Engineer: How does a nanobody hold a surface that mixes exposed leucines with charges of both signs and open loop backbone? That is the problem at this site on a putative phosphatase from Frankia.

The target: MTSAVAESGGARTPAAVLFDMDGLLVDTERLWTRAQEDLAAHLGGVFTPEIKAALMGRGPDTALHLMLSLLGVDGSRFDEAARFVMGRIVELFAAPGAIVARPGAVDLLDALAAQGVPLALVSSSARVLMDHVLGAVGAARFQVSVAGDEVVHGKPDPEPYLRASRLLAAPPARCVVLEDSASGATAGLAAGCVTVLVPSTPRPPDVPADAVVPSLADVTPAWLAALVDRRTPREG

The starting nanobody: QVQLQESGGGLVQAGGSLRLSCVASGRTLSDELMVWFRQAPGKERKFVAAIIGSLLVYAESVKGRFTISRDNAKNTVHLQMNSLKPEDTAVYYCHSDDTDTELEYWGKGTQVTVSS

Predicted structure:
């Protein structure tokens, strides 16, 4: 059979594109902030900008201990607070219209799908939250999803992206990771993927991504293909 | 390369005291968040205490018995553990993060064993 003639000269499509979820595909910070505000009110306090600043970027247990201390709430209420905030964030993700795709996200997903590019969604968030995002943006768009509670070592460890790559049967060197965070971009780079940083904040993370763009609206399948070809040129 | 190195663990009788140290290298951690976690055999890693700037935070189980402090001249964070109980037996880990880069740093841990 000789019908599958190899193309020459043009950029190949990526073997897969692996999308980060929070801050990249969808804007969910607003929902987490609301859950924290509701937790503070539940505990008899107020979620101030000073408290928010102290919690930003911390691991969840550390952040919750800091929050209780800053609110003057007895640490014996930690388990109550943890259950409350998790229950509340799940409710907020489930609310109609709550999940808002970032600019250019849906167009990019559709453009990649039109070229037959396999897609994965890879998140540090729990499966229950990811499933609400999948429901809102279209689960059928993604051949693979990897949630934070489904891996042993989360971002910045490469495990989540290596798992997605393996499930798609796509070699990491031919995969593109789209990320907004330092930890996620580090995970993509450590997995051996072409890693594109799309910052969600005015101060971009200090990480040596393969490219930095201001928005998914600036990303096209052709541009991604060219990036991958630069990293792994064809023989001959 | 940022590295965190714990020391000061050991075997102690209930009611006794130990002082743990966490020395950082590769960067200055003077105002950064520094956290002590502990992990008992077969259990999940648990928060013990944290220091960020002048704020000191303690898990309820150690409040009044443990004191976290910082020695900026030596780039070191300490955990003074008094009135130790067998329940305090665990590997104690020093942890920090960098909110600008979102990178986390963990020490290798130091064993604390409290005999009854």
């Amino acid at each position: 059979m000789t019908s599958a003639v190899a193309e020459s000269g043009g950029a190949r499509t990526p073997a897969a594109v692996l999308f980060d979820m929070d801050g990249l595909l969808v804007d969910t910070e607003r929902l987490w902030t609301r859950a924290q505000e509701d937790l503070a009110a539940h505990l008899g306090g107020v979620f101030t900008p000073e408290i928010k600043a102290a919690l930003m970027g911390r691991g969840p247990d550390t952040a919750l201990h800091l929050m209780l201390s800053l609110l003057g709430v007895d640490g014996s209420r930690f388990d109550e607070a943890a259950r409350f905030v998790m229950g509340r964030i799940v409710e907020l993700f489930a609310a109609p219209g709550a999940i808002v795709a970032r600019p250019g996200a849906v167009d990019l997903l559709d453009a990649l799908a039109a070229q037959g590019v396999p897609l994965a969604l890879v998140s540090s968030s729990a499966r229950v939250l990811m499933d609400h995002v999948l429901g809102a943006v279209g689960a059928a768009r993604f051949q693979v999803s990897v949630a934070g509670d489904e891996v042993v070592h989360g971002k910045p460890d490469p495990e989540p992206y290596l798992r997605a790559s393996r499930l798609l049967a796509a070699p990491p060197a031919r995969c593109v990771v789209l990320e907004d965070s330092a930890s996620g971009a580090t995970a993509g780079l450590a997995a051996g993927c072409v890693t594109v940083l799309v910052p969600s904040t005015p101060r971009p993370p200090d990480v040596p991504a393969d490219a930095v763009v201001p928005s998914l609206a600036d990303v096209t399948p052709a541009w991604l293909a060219a990036l991958v070809d630069r990293r792994t040129p064809r023989e001959g | 390369q940022v590295q965190l190195q714990e020391s000061g663990g050991g075997l102690v009788q209930a009611g006794g005291s130990l002082r743990l140290s966490c020395v950082a290298s590769g960067r200055t951690l003077s105002d950064e968040l520094m956290v002590w976690f502990r992990q008992a055999p077969g259990k999940e890693r648990k928060f013990v205490a944290a220091i960020i700037g002048s704020l000191l935070v303690y898990a309820e189980s150690v409040k009044g018995r443990f004191t976290i402090s910082r020695d900026n001249a030596k780039n070191t964070v300490h955990l003074q553990m008094n009135s130790l109980k067998p329940e305090d037996t665990a590997v104690y880990y020093c942890h920090s993060d960098d909110t600008d880069t979102e990178l986390e740093y963990w020490g290798k841990g130091t064993q604390v064993t409290v005999s009854s």

Analyst: Every structure and binding outcome here is a computer prediction, with nothing measured. Numbering runs sequentially along each chain, without an antibody scheme.

At the start, the binder's L33, F47, L55 and V57 cover the target helix spanning T62 to L70. In CDR3, D97 and D100 form salt bridges with target R58 and R203 respectively, while E102 and L103 lie against target S181, A182 and T186.

Engineer: What does I52Q/V57I in CDR2 do?

Analyst: This mutant is expected to be a weaker binder. V57 rests on target H65, L66 and S69, while I52 grazes target R58 and L66. The mutant has no reliable pose, so crowding at 57 and added polarity at 52 are only possible causes.

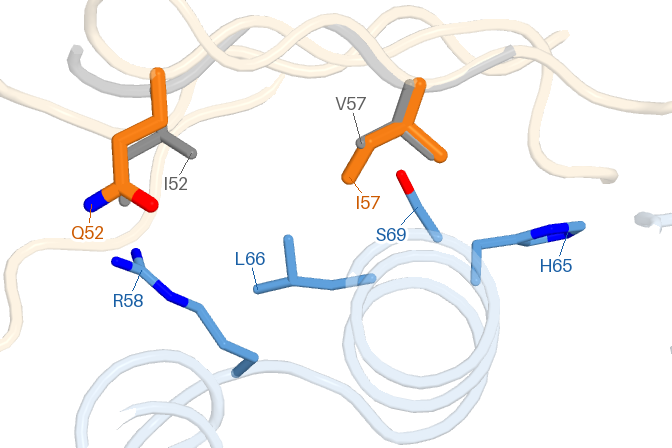
V57I and I52Q beside target R58, H65, L66 and S69, with old side chains gray, new ones orange and target residues blue. Here and below, any dashes link polar atoms that lie close in one sampled model; the text follows the consensus of the predictions, so the two can differ.

Engineer: And L29I/E102G, in CDR1 and CDR3?

Analyst: A stronger binder is expected, making this the best design so far. Position 29 has no lasting contact either way. Glycine gives up the glutamate's packing and its hydrogen bond to target A182, but D100 gains a backbone-to-backbone hydrogen bond with target D206, and T101's backbone bonds to target T186. Glycine may let the loop settle differently, though this pair does not separate the mutations.

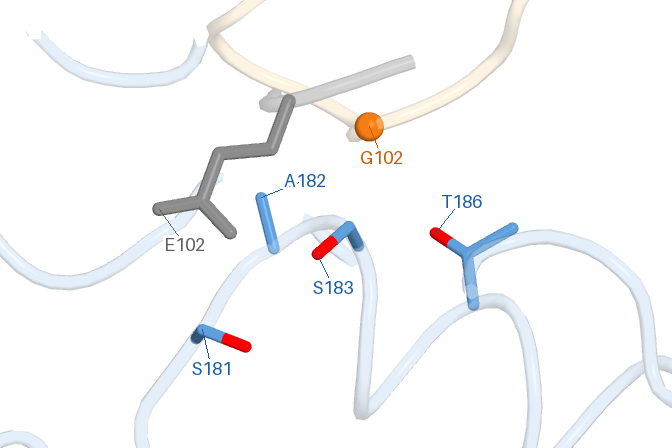
E102G beside target S181, A182, S183 and T186.

Engineer: Building on that, what about V35S/T101F?

Analyst: It is expected to bind more weakly. V35 in CDR1 only brushes target T62, while T101 bonds to target T186. A phenyl ring may fit that loop poorly, or serine may loosen the nanobody's own packing, but the new pose is too uncertain to tell.

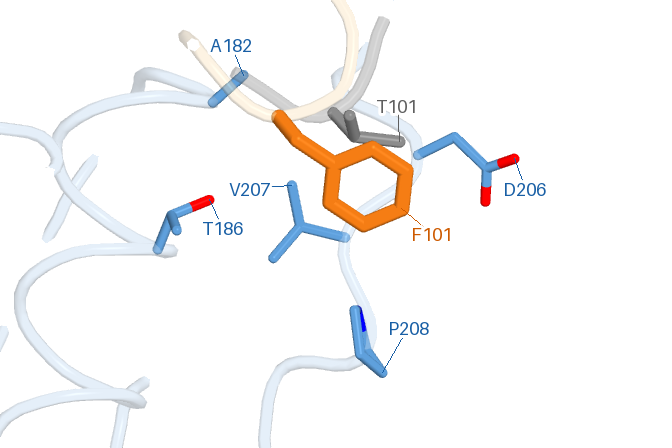
T101F near target A182, T186, D206 and V207.

Engineer: How does T101L/G102K fare?

Analyst: The prediction is a weaker binder. G102 sits lightly against target P156, A182, S183 and T186. Lysine adds bulk and restricts the backbone beside T101's hydrogen bond, a plausible cost, although the mutant cannot be placed reliably.

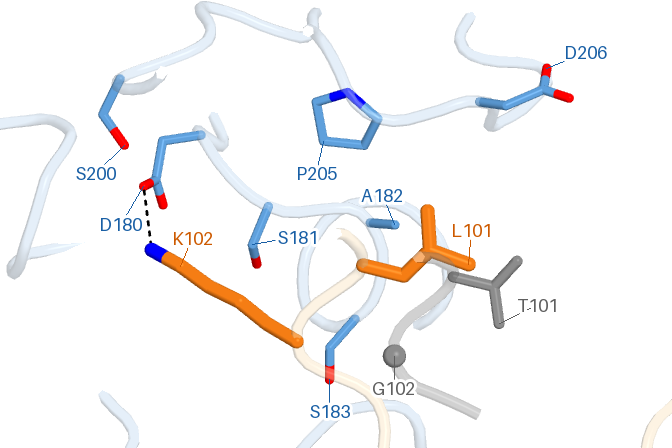
T101L/G102K near target D180, A182, S183 and D206.

Engineer: What about V35Q/T99Q?

Analyst: Weaker binding is expected. T99 in CDR3 lies against target G57 and R58, and V35 skims target T62. Both short, branched side chains become longer, polar ones that may not fit, but their new contacts are unresolved.

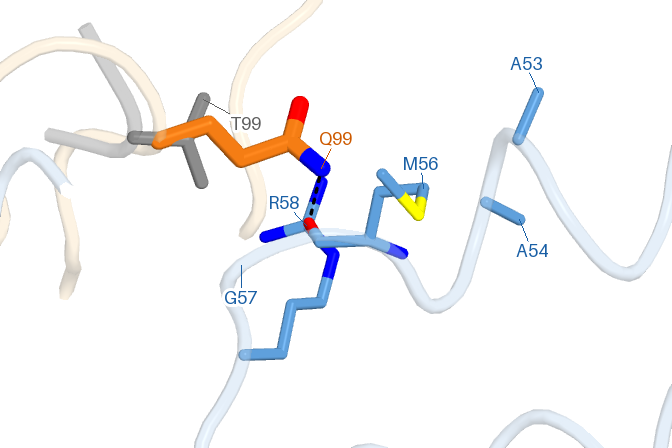
T99Q near target M56, G57 and R58.

Engineer: And D97E/E104G, both in CDR3?

Analyst: That gives a weaker predicted binder, with no dependable pose. Glutamate keeps the charge that D97 offers target R58, but its extra carbon may misalign the salt bridge. Glycine also removes the side chain resting on target P156, so either mutation could be responsible.

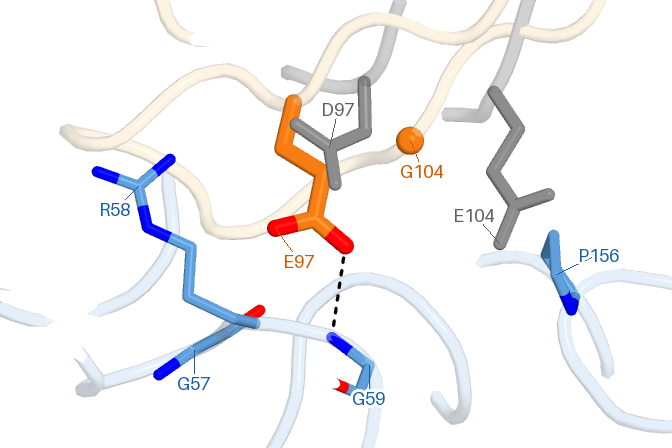
D97E/E104G with target G57, R58, G59 and P156.

Engineer: What happens with T101Y/G102L?

Analyst: A much weaker binder is expected. Two large side chains enter the stretch that approaches target A182 and bonds to target T186. Crowding is a reasonable inference, though no trustworthy pose confirms it.

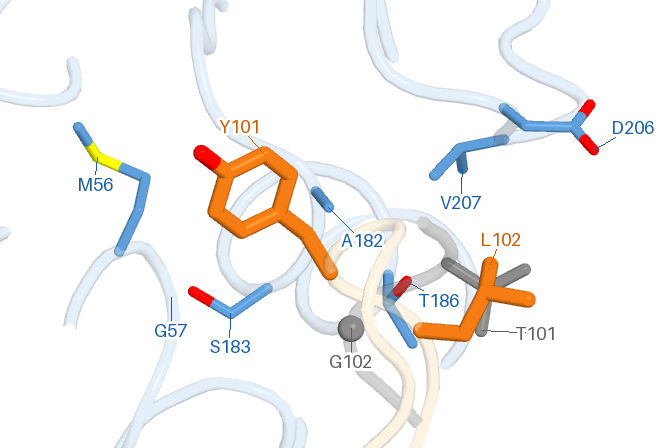
T101Y/G102L laid onto the earlier design's pose, near target A182, S183, T186 and D206.

Engineer: And T99V/G102K?

Analyst: This too is expected to be a much weaker binder, and its placement is uncertain. Valine keeps threonine's shape but removes the hydroxyl beside target G57 and R58. Lysine again replaces the glycine near target A182, adding to the suspicion that bulk is unwelcome there.

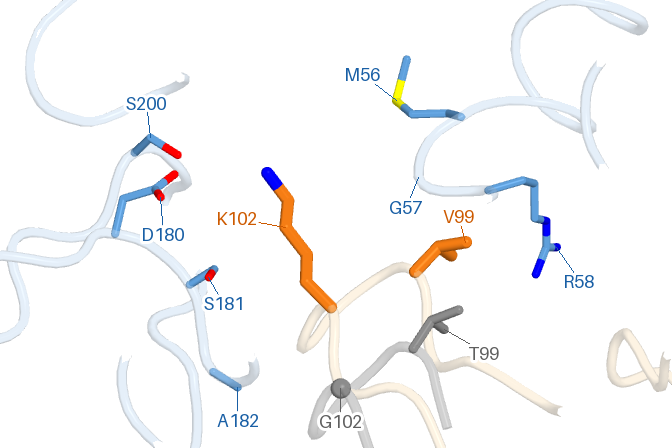
T99V/G102K near target G57, R58, S181 and A182.

Engineer: What does E104D do alone?

Analyst: It yields a stronger predicted binder and is carried forward. Aspartate keeps the charge on a shorter side chain, and packing against target P156 fades to a light touch. The gain belongs to this mutation, but the contacts do not explain it.

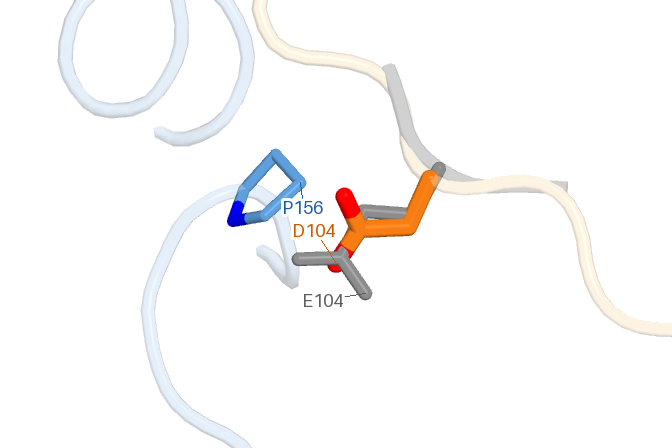
E104D beside target P156.

Engineer: How about T101K/L103I?

Analyst: This mutant is expected to bind more strongly and becomes the best design so far. K101 keeps the backbone bond to target T186 and adds packing against target D206, whose negative charge may suit lysine. I103 touches target T186 less than leucine does, while D104 settles against target P156. Neither mutation can take sole credit.

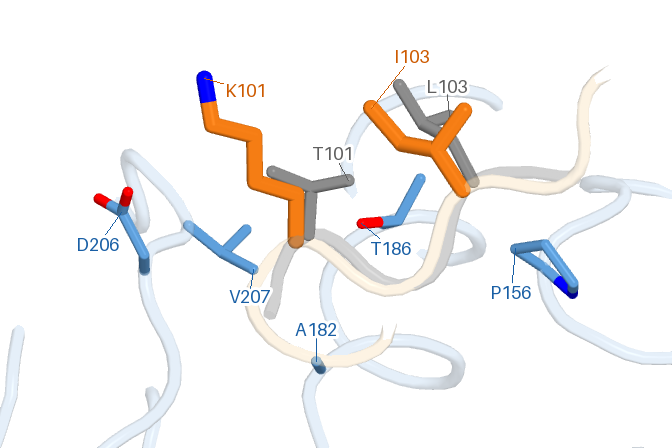
T101K/L103I with target P156, T186 and D206.

Engineer: From there, what about L55P/K101T?

Analyst: Predicted binding is much weaker, with no settled pose. The mutant loses both the CDR2 leucine that meets target L70 and the lysine against target D206. Proline may also distort the CDR2 backbone.

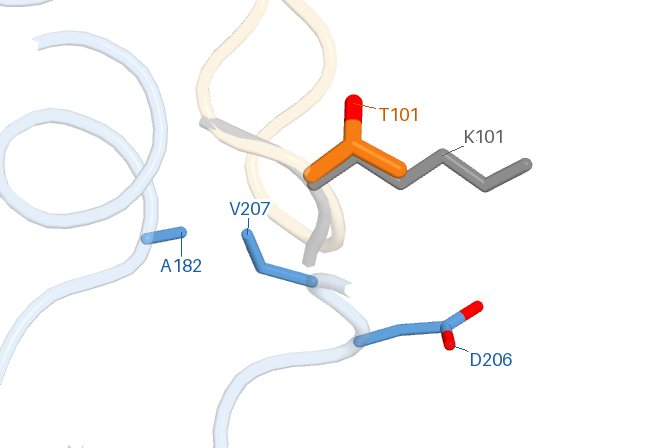
K101T near target A182, D206 and V207.

Engineer: And K101L/D104E?

Analyst: It is expected to be a far weaker binder. Yet L101 retains the contacts with target T186 and D206, and E104 still meets target P156, so contacts leave the drop unexplained. Losing the positive charge may matter, as may undoing the favorable E104D.

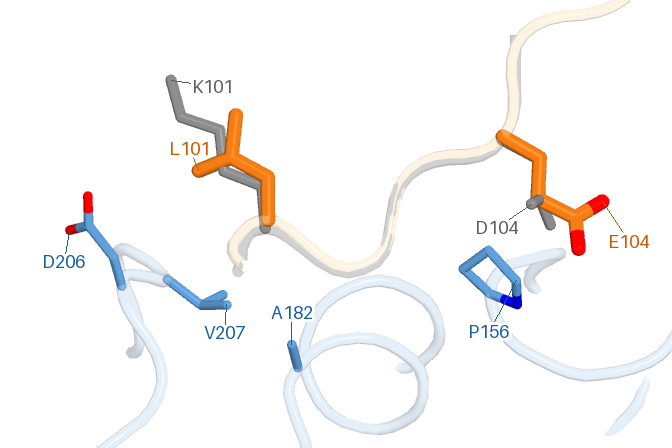
K101L/D104E with target P156, A182, D206 and V207.

Engineer: What does L33W/D100K do?

Analyst: The expectation is a much weaker binder. L33 in CDR1 nestles against target R58 and L66, where tryptophan may be too large. D100 bonds to target D206 through its backbone, but reversing its charge could still disturb the loop. No reliable pose distinguishes these ideas.

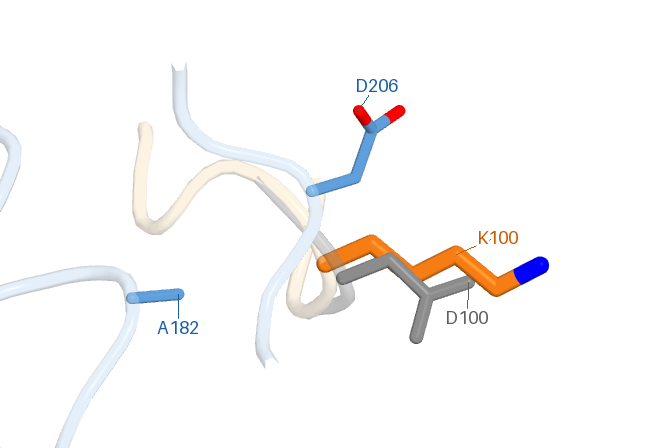
D100K near target A182 and D206.

Engineer: And A59S in CDR2?

Analyst: Predicted binding is about the same, so alanine stays. Both residues only graze target H65, and the added hydroxyl appears to offer little.

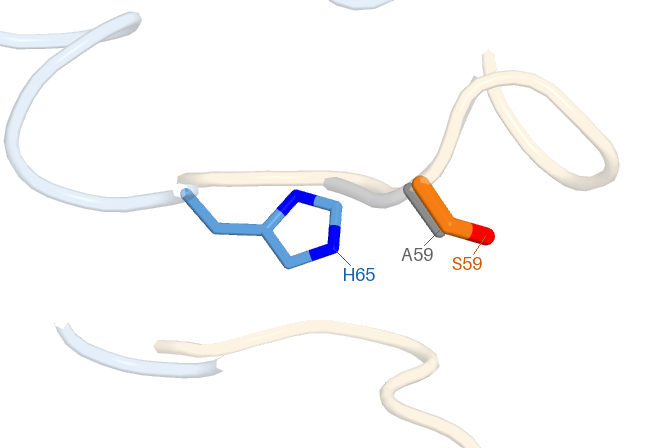
A59S beside target H65.

Engineer: How does K101L/G102E compare?

Analyst: It is expected to be a weaker binder. E102 packs against the target and hydrogen-bonds to its backbone at A182 and S183. However, L101 loses the bond to target T186, D100 loses its bond to target D206, and D104 no longer packs against target P156. The new contacts seem not to repay those losses.

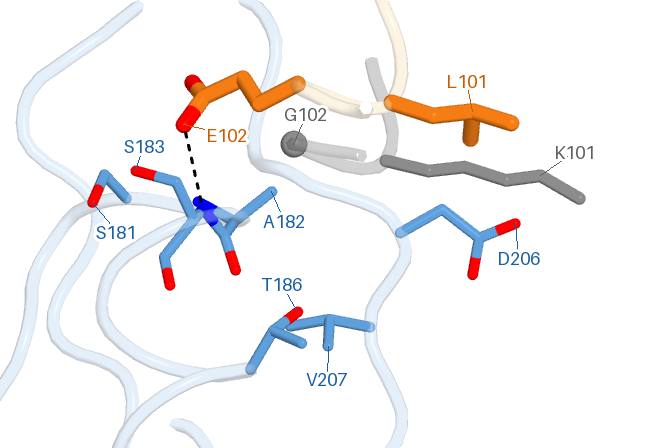
G102E and K101L near target A182, S183, T186 and D206.

Engineer: What about T28S/G102E?

Analyst: Again, a weaker binder is predicted. Position 28 in CDR1 has no stable contact before or after. E102 bonds to the backbone of target A182 and S183, while D100 and K101 lose their hold on target D206 and T186. With different partner mutations giving similar losses, glutamate probably shifts the loop.

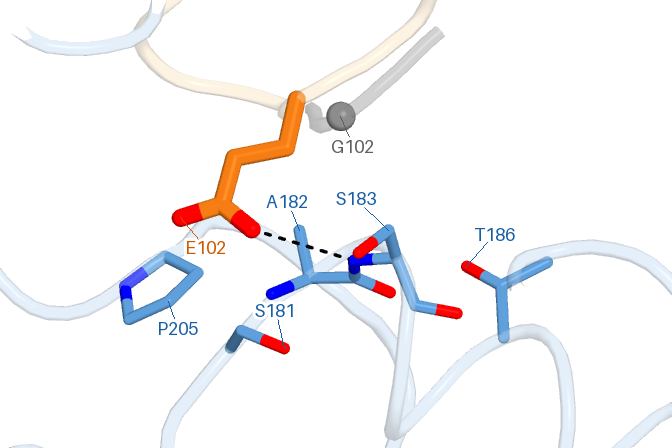
G102E near target S181, A182, S183 and T186.

Engineer: Which design comes out best overall?

Analyst: The one carrying L29I/T101K/E102G/L103I/E104D, which is expected to be a much stronger binder than the start and has a confidently modelled interface.

Its sequence: QVQLQESGGGLVQAGGSLRLSCVASGRTISDELMVWFRQAPGKERKFVAAIIGSLLVYAESVKGRFTISRDNAKNTVHLQMNSLKPEDTAVYYCHSDDTDKGIDYWGKGTQVTVSS

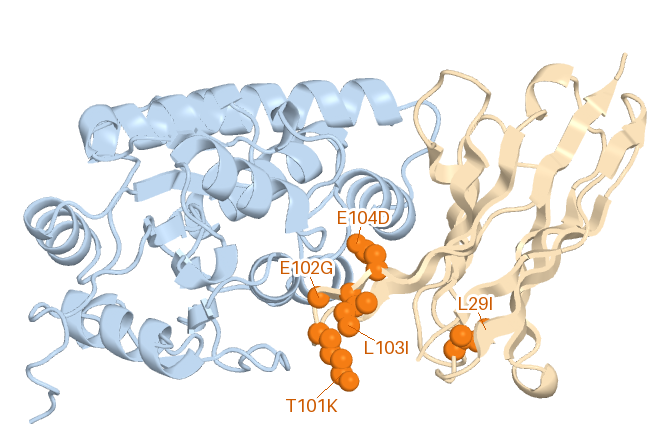
The final complex, with the target pale blue, the binder pale orange and side chains that differ from the start as orange spheres.

Engineer: So what does this target want from a binder?

Analyst: The predictions favor hydrophobic binder residues L33, F47, L55 and V57 along the target helix from T62 to L70. Nearby, framework E60 bonds to the backbone of target S76, and K63 pairs with target D74, though no mutant probes either.

In CDR3, they favor the short D97 and T99 at target R58, lysine at 101 beside target D206, and aspartate over glutamate at 104 near target P156. Glycine at 102 appears to let positions 100 and 101 make backbone hydrogen bonds to target D206 and T186.

They disfavor larger residues at 102, even one that adds hydrogen bonds of its own. Leucine or aromatics at 101, proline at 55, tryptophan at 33 and lysine at 100 also accompany weaker predicted binding, although all these warnings come from paired mutations.